The target is a 4'-phosphopantetheinyl transferase family protein from Alteromonadaceae.

Target sequence, possibly a single domain: MNSRQNYISSLPFLINHGQANWWGHPSLSQHFCEFNQEAYQDHLFDMFKVRCPETVKKSVVKRRSEFLAGRYCAQKALEELELDSPIIRIGQHREPIWPQGIMGAISHTTGLATAIVSNDPNVTGLGIDVELTVEPDTMDKIGKHIMPLENLDILHTKALLPQEVFTLIFSVKESFYKAAYPRVQRFFDFKAVNVVEFDVNERRITFKIAEKLCDTLQVGREVNGYYHRFSDDTWATLVCLD

Starting minibinder: DVEEFVMNIGSYTPEEIIEFLKEQGYDTSQIREYFKRYSESEVLKAIKLLLRGVIDLDEFEEILN

Structure prediction before any mutation:
């Protein structure tokens, strides 16, 4: 192993991490982890006290590092709710299964993981999504399936590039899907919700439900999502249903 | 359930995603190449649309070609 590779592998796995206060929501506890996959080692599971399931042990380093970072974030977020030794199980589709009375969500992309949880019974749905800025060519190819692209001009903002606005709308719809799915329990299209306001000062995206999804999510209901810029090309969105 | 797979798609390797697509009846012969040519994030967005039935396979291939 050359000295340059030894030097890189000695860098810490967790580059930057901590409690996230991106949303200003008193009922939510969140932790984020910026992590270096090249510094991953299997013993970090024991060091961080994160259980490694057999299916993850057999996976590639990328998957093991992302799992470790995400579950560490979730563990830290639960500890902030004063839960001792929380256990987060894994469902049939690798979804996290939270302790009783807890709502939570985990999301990750290249080098960033975050987890958000709540024990507030008024939080009836919770979704978070982290995304890299979509390339303009990809936006042009997939955009018609997500939103009318002419609405990017109508939602005009000088603070964000068109592809950044598109990324946030894509991501907030993903966050809404995650928050709503446990109650809706069926597929619904990106067009089931329509963006009606994009407020850069509040970092808020308001959308209106366009088809009945369930008894509490009916046509015409307005739902707020929020966004946070983590870095130049990395974003997070949140939908919290009450 | 297809929707629970899609919501947790980031928890799967490309090989596992290809196997799931085969189970759903899709021709996956070019999907490994797409993961090599494009960022994982972009391929996953297109796969989500495909699995949700928003686009068909021809449209999926247009997005990635």
């Amino acid at each position: 192993m050359n000295s340059r590779q030894n030097y890189i592998s000695s860098l810490p796995f967790l580059i930057n991490h901590g409690q996230a206060n991106w949303w200003g929501h008193p009922s939510l506890s969140q932790h984020f982890c910026e992590f270096n996959q090249e510094a991953y080692q299997d013993h970090l599971f024991d060091m961080f006290k994160v259980r490694c399931p057999e299916t993850v042990k057999k996976s590639v380093v990328k998957r093991r590092s992302e799992f470790l970072a995400g579950r560490y974030c979730a563990q830290k977020a639960l500890e902030e709710l004063e839960l001792d030794s929380p256990i987060i199980r894994i469902g049939q589709h690798r979804e996290p299964i939270w302790p009783q009375g807890i709502m939570g969500a985990i999301s990750h992309t290249t080098g960033l993981a975050t987890a958000i949880v709540s024990n507030d019974p008024n939080v009836t749905g919770l979704g978070i999504d982290v995304e890299l800025t979509v390339e303009p060519d990809t936006m042009d190819k997939i955009g018609k399936h997500i939103m009318p692209l002419e609405n990017l001009d109508i939602l005009h903002t000088k603070a964000l590039l068109p592809q950044e606005v598109f990324t946030l709308i894509f991501s907030v719809k993903e966050s809404f899907y995650k928050a709503a799915y446990p109650r809706v329990q069926r597929f619904f299209d990106f067009k089931a919700v329509n963006v009606v306001e994009f407020d850069v000062n509040e970092r808020r995206i308001t959308f209106k439900i366009a088809e009945k999804l369930c008894d509490t999510l009916q046509v015409g209901r307005e739902v707020n999502g929020y966004y946070h810029r983590f870095s130049d090309d990395t974003w997070a969105t949140l939908v919290c249903l009450d | 359930d297809v929707e629970e797979f899609v919501m947790n798609i980031g928890s799967y390797t490309p090989e596992e995603i290809i196997e799931f697509l085969k189970e759903q009846g899709y021709d996956t012969s070019q999907i490994r190449e797409y993961f090599k040519r494009y960022s994982e994030s972009e391929v996953l967005k297109a796969i989500k649309l495909l699995l949700r039935g928003v686009i068909d396979l021809d449209e999926f291939e247009e997005i990635l070609n």

The structures and the binding outcomes drawn from them were all computed, not measured.

The first candidate, with isoleucine in place of the binder's Tyr12, showed a loss in predicted affinity. Tyr12, in a loop, had hydrogen-bonded to the backbone of the target's His93 and rested against Arg94. Isoleucine has neither a hydroxyl nor a flat ring, so it probably could not replace either interaction. The candidate could not be placed on the target with confidence, and the starting design remained the reference, the design to beat.

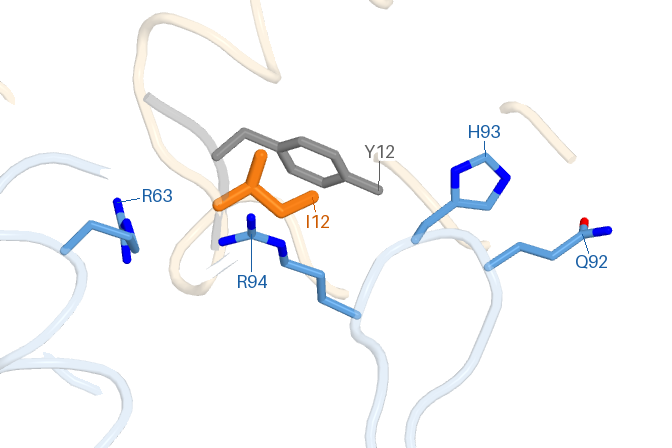
Isoleucine in place of Tyr12 near the target's His93 and Arg94, with the old side chain gray, the new one orange and target residues blue. Dashes in these pictures mark polar contacts in a single prediction; the text goes by what most predictions agree on, which may be fewer bonds.

Next, the binder was changed by threonine in place of Ser41, in helix 4. No net effect on binding was predicted. Serine had only grazed the target's Glu131, and threonine brushed Thr109 and Leu132 just as lightly. The extra methyl group apparently found little to grip, and the mutation was not kept.

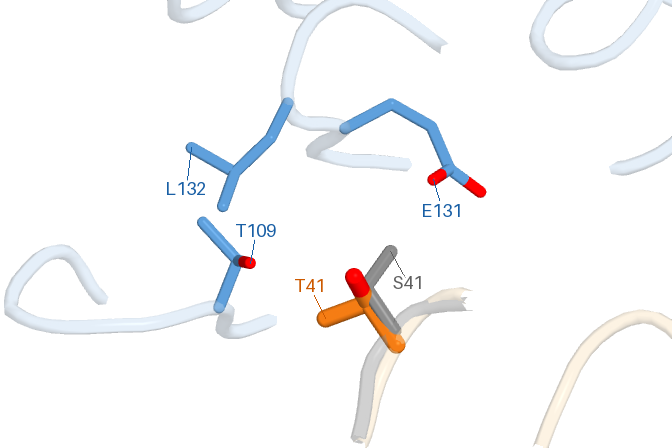
Threonine in place of Ser41, with the target's Thr109, Glu131 and Leu132.

According to the prediction, combining phenylalanine in place of Tyr12, threonine in place of Glu16 and isoleucine in place of Leu49 made the binder far worse at holding the target. The first two mutations removed the hydroxyl that bonded to the target's His93 and the charge that paired with Arg94. The third reshaped a side chain that had nestled against the target's Ile142 and Phe190. No reliable binding arrangement emerged, and the candidate was dropped. Any of the three could have been responsible, although the loss of the Tyr12 hydroxyl echoed the first candidate.

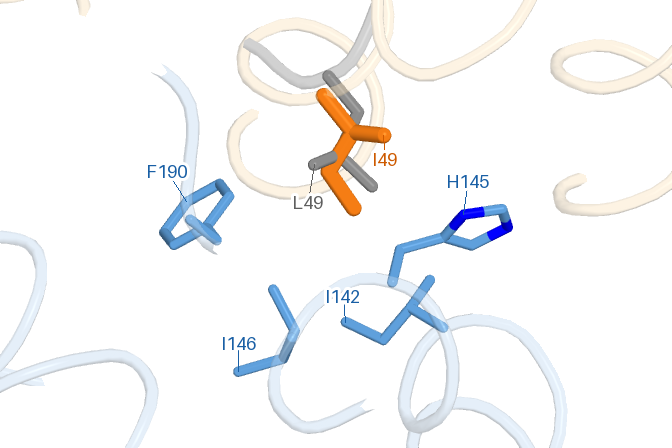
Isoleucine in place of Leu49, with the target's Ile142, His145, Ile146 and Phe190.

A candidate with alanine in place of Lys48, phenylalanine in place of Leu49 and alanine in place of Ile63 showed a large loss in computed affinity. Lys48 had formed a salt bridge with the target's Glu174, while Leu49 and Ile63 had both leaned on its Ile142, with Ile63 also touching Lys141. Enlarging one hydrophobic side chain while shrinking its neighbor may have spoiled the fit. With three mutations and no dependable model of the complex, the cause stayed open, and none was retained.

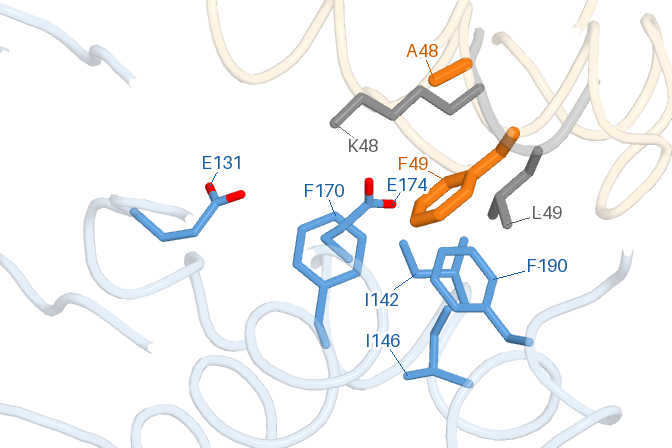
Phenylalanine in place of Leu49 and alanine in place of Lys48, with target residues including Ile142, Glu174 and Phe190.

The binder was then given isoleucine in place of both Ser11 and Arg52. Severe impairment of binding was predicted. Ser11, in helix 1, had lain against the target's Arg94 and made a backbone hydrogen bond to it. Arg52, in helix 4, had paired with the target's Glu174 and lain against Phe187. A branched, nonpolar side chain may have suited either site poorly, but the complex was too uncertain to say which. The reference stood.

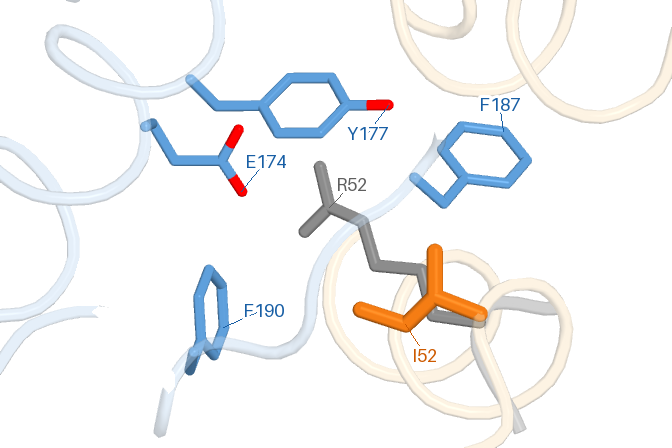
Isoleucine in place of Arg52, with the target's Glu174, Tyr177, Phe187 and Phe190.

Valine in place of Lys48 was predicted to make the binder better at holding the target. The salt bridge to the target's Glu174 disappeared, and valine made no consistent contact of its own. Elsewhere, the binder's Thr13 met the target's Val60 and its Arg52 met Tyr177, while a few other contacts lapsed, including a salt bridge from Glu40 to the target's Lys62. The contacts did not clearly explain the gain, but they showed that a salt bridge can be dispensable. This candidate became the reference.

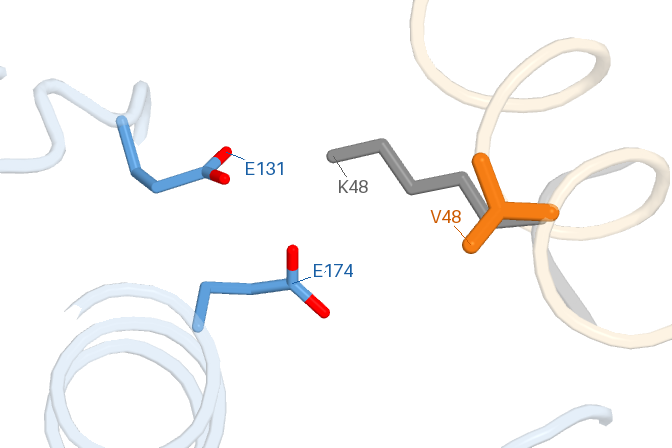
Valine in place of Lys48, with the target's Glu131 and Glu174.

With arginine in place of Lys45, the next candidate showed a steep loss in predicted affinity. The lysine, in helix 4, had laid its hydrocarbon stem against the target's Ile142 and Phe170 and paired its charged tip with Glu131. Arginine preserved the charge, yet no convincing bound structure was found. Its broader tip may have fitted poorly in this particular binding arrangement. Lysine stayed.

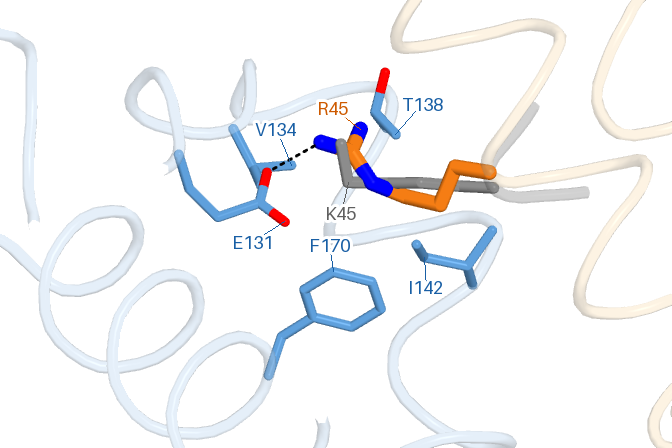
Arginine in place of Lys45, with target residues including Glu131, Ile142 and Phe170.

Helix 1 was changed by leucine in place of Met7 and asparagine in place of Ser11. The modelled result was enhanced binding. Leucine kept methionine's contacts with the target's Tyr177 and Tyr181 and added Lys178. Asparagine preserved serine's interactions with the target's Arg94 and added a hydrogen bond to the backbone of His93, while the binder's Tyr12 exchanged its bond to that backbone for another with the same histidine. A nonpolar side chain beside aromatic rings and an amide beside exposed backbone both made chemical sense, though their contributions could not be separated. Both entered the reference.

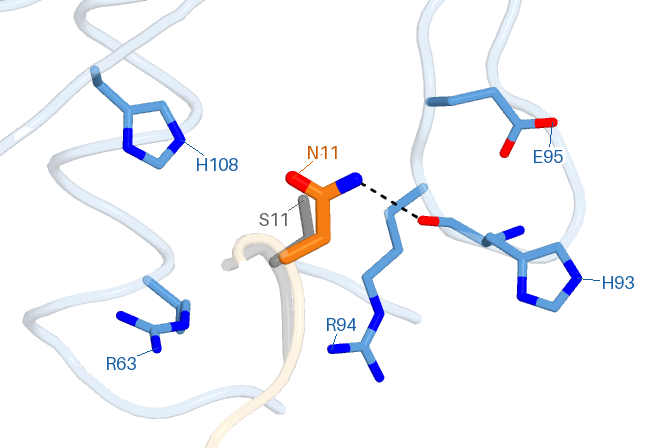
Asparagine in place of Ser11, with target residues including His93, Arg94 and Glu95.

In the prediction, tyrosine in place of Glu40 left the binder much worse at holding the target. This helix 4 glutamate had formed a salt bridge with the target's Arg63, despite lying near the like-charged Glu66. Tyrosine made only a glancing contact with the target's Lys62. Backbone hydrogen bonds from the binder's Gly10 and Tyr12 to Arg63 also vanished, and Asn11 traded its bond to His93 for one to Arg63. Removing the acid probably unsettled the network around that arginine, and the mutation was discarded.

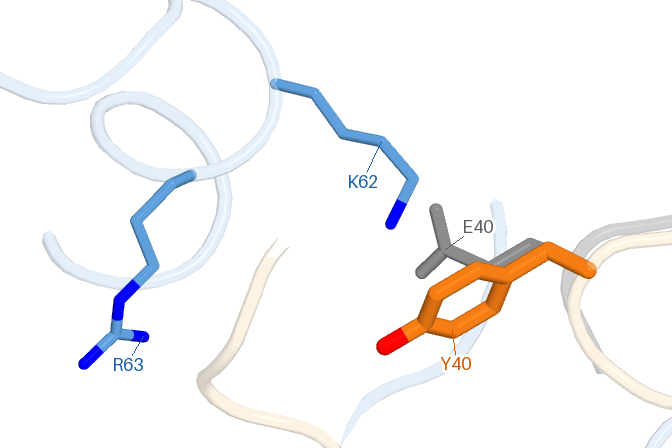
Tyrosine in place of Glu40, with the target's Lys62 and Arg63.

A candidate carrying tyrosine in place of Arg52 and histidine in place of Val54 showed a large drop in expected affinity. Arg52 had bridged to the target's Glu174 and lain against Tyr177 and Phe187, and Val54, in the following loop, had touched His145. Two rigid rings may have been hard to accommodate there, but no trustworthy complex was obtained to check this. Neither mutation was carried forward.

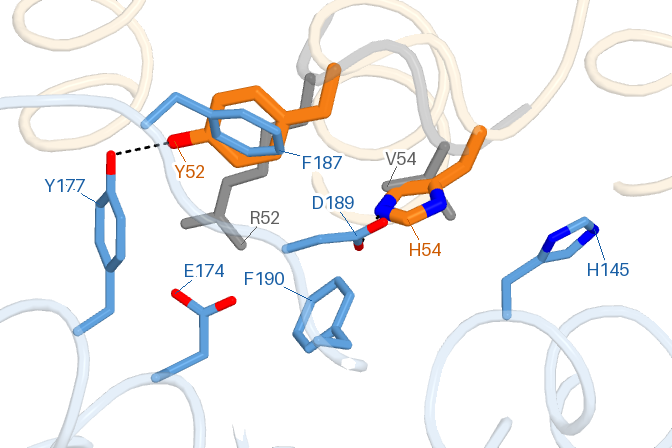
Tyrosine in place of Arg52 and histidine in place of Val54, with target residues including His145, Glu174 and Phe187.

A binder loop was changed by lysine in place of Tyr38. Enhanced binding was predicted. Neither side chain made a lasting contact with the target, so the contacts offered no explanation. An effect on the loop's shape or the binder's overall charge was possible but unproven. Lys38 joined the reference.

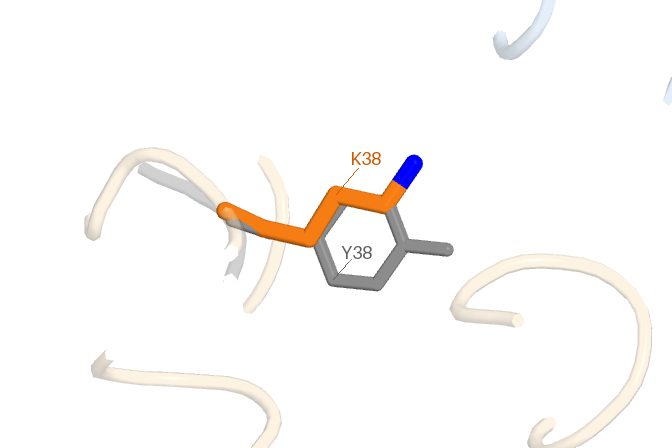
Lysine in place of Tyr38, with no target residue close enough to be drawn.

Together, valine in place of Glu42, glutamine in place of Arg52 and threonine in place of Val54 were predicted to make the binder better at holding the target. Valine replaced a hydrogen bond to the target's Thr138 with a packing contact. Glutamine gave up the target's Glu174 and Tyr177 but stayed against Phe187, and threonine only skimmed His145. The binder also shifted: its Glu4 gained a hydrogen bond to the target's His93 and its Leu7 reached Arg186, while Val2 and Glu3 left Phe187. The benefit may have come from this new seating, and no single mutation could be credited. All three passed into the reference.

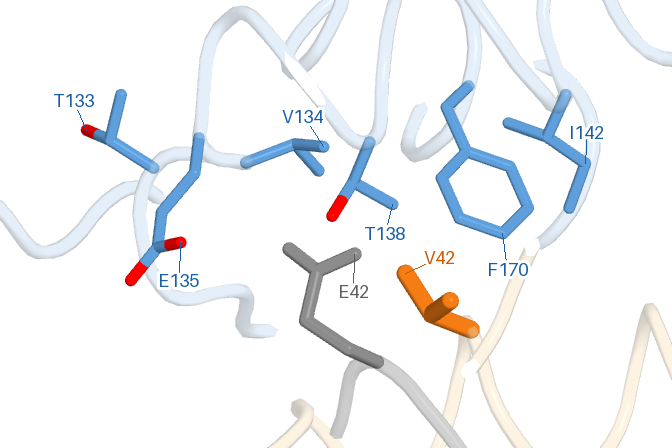
Valine in place of Glu42, with target residues including Glu135, Thr138 and Ile142.

The candidate with serine in place of Asp1, proline in place of Ser39 and arginine in place of Lys45 showed essentially no change in computed affinity. Position 1 made no stable contact either way, and proline lost only a faint touch on the target's Glu131. Arginine kept lysine's packing against the target's Ile142, Ile146, Phe170 and Phe190, while switching the salt bridge from Asp189 to Glu174. The mutation that had been so damaging earlier was thus tolerated here, perhaps because of the shifted binder or the accompanying mutations. The reference was unchanged.

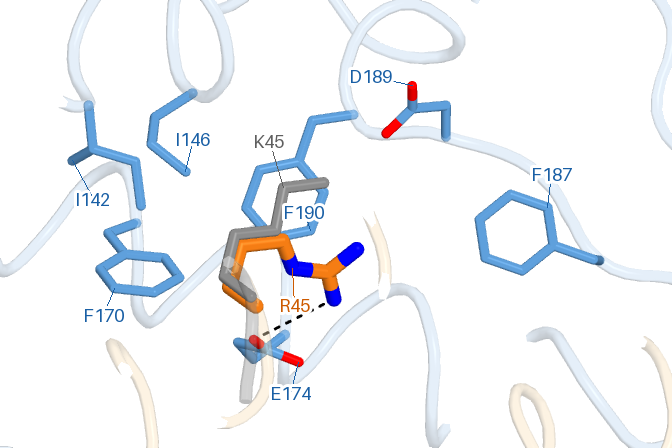
Arginine in place of Lys45, with target residues including Phe170, Glu174, Asp189 and Phe190.

The binder was changed by leucine in place of Glu4, in helix 1. Strongly impaired binding was predicted. Leucine still touched the target's His93 and added Tyr181, but could not make glutamate's hydrogen bond to the histidine. The binder moved, gaining contacts through Val2 and Glu3 while Leu7, Asn11 and Thr13 lost theirs with the target's Arg186, Glu95 and Thr55, respectively. That hydrogen bond had probably helped hold the helix in position, and Glu4 was kept.

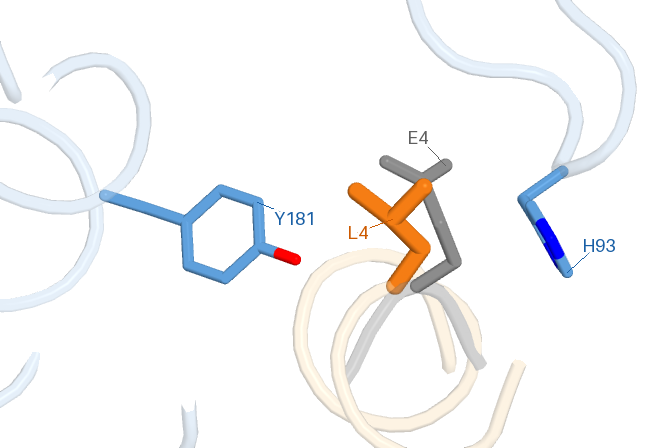
Leucine in place of Glu4 beside the target's His93 and Tyr181, with the old binder laid onto the new binding position.

According to the prediction, proline in place of Ser39, aspartate in place of Val42 and arginine in place of Gln52 made the binder worse at holding the target. Proline now met the target's Glu135. Aspartate hydrogen-bonded to Thr138 but brought a negative charge near that same glutamate. Arginine regained the target's Glu174 and Tyr177 and added Phe190, yet the binder shifted and its Glu4 lost the bond to His93. Charge repulsion and the changed seating were both plausible causes, though neither was isolated. The candidate was set aside.

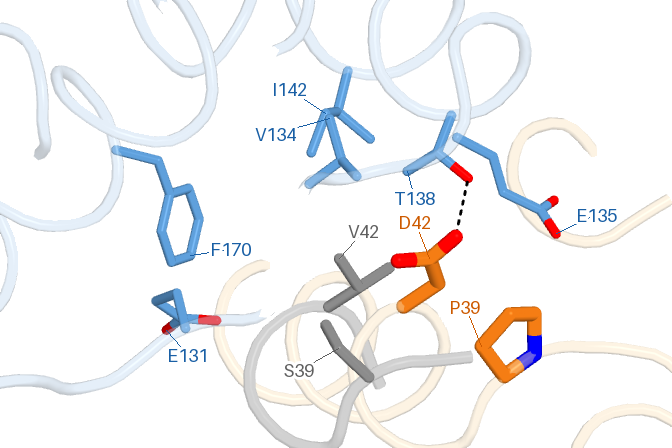
Aspartate in place of Val42 and proline in place of Ser39, with target residues including Glu131, Glu135 and Thr138.

The best design overall therefore carried Leu7, Asn11, Lys38, Val42, Val48, Gln52 and Thr54. Its modelled interface was confident, and its predicted binding was far better than that of the starting design.

Final sequence: DVEEFVLNIGNYTPEEIIEFLKEQGYDTSQIREYFKRKSESVVLKAIVLLLQGTIDLDEFEEILN

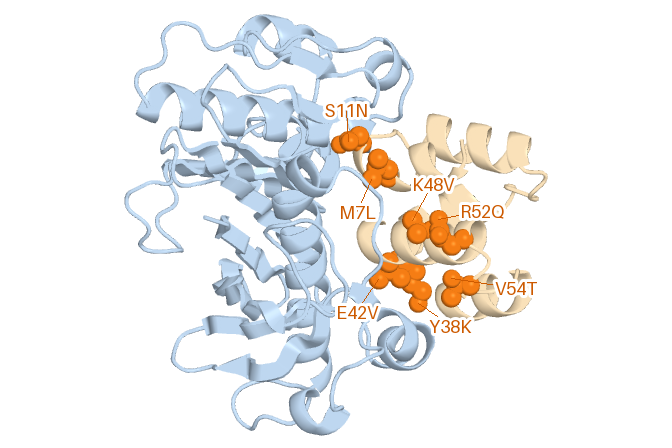
The final complex, with the target pale blue, the binder pale orange and the side chains that differ from the start shown as orange spheres.

Taken together, the predictions favored a binder that engaged two regions of this target. Around the target's His93 and Arg94, they favored polar partners: Glu4 and Tyr12 hydrogen-bonding to the histidine, Glu16 pairing with the arginine, and Asn11 lying alongside. Nearby, Leu7 rested on the target's Tyr181 and Arg186.

At the hydrophobic patch formed by the target's Ile142, Ile146, Phe170 and Phe190, the preferred design offered a long, positive side chain at position 45, with lysine safer than arginine. The binder's Leu49 and Ile63 supplied nonpolar packing against the target's His145 and Ile142, respectively. Uncharged residues at binder positions 42, 48 and 52 lay against the target's Thr138 and Phe187, although only Val48 was tested alone.

The predictions argued against nonpolar replacements for Glu4 or Tyr12 and against tyrosine at position 40. More tentatively, they disfavored an acid at 42 and rings at 49, 52 or 54. Salt bridges to the target's Glu174 were not worth preserving for their own sake, since the best design had none.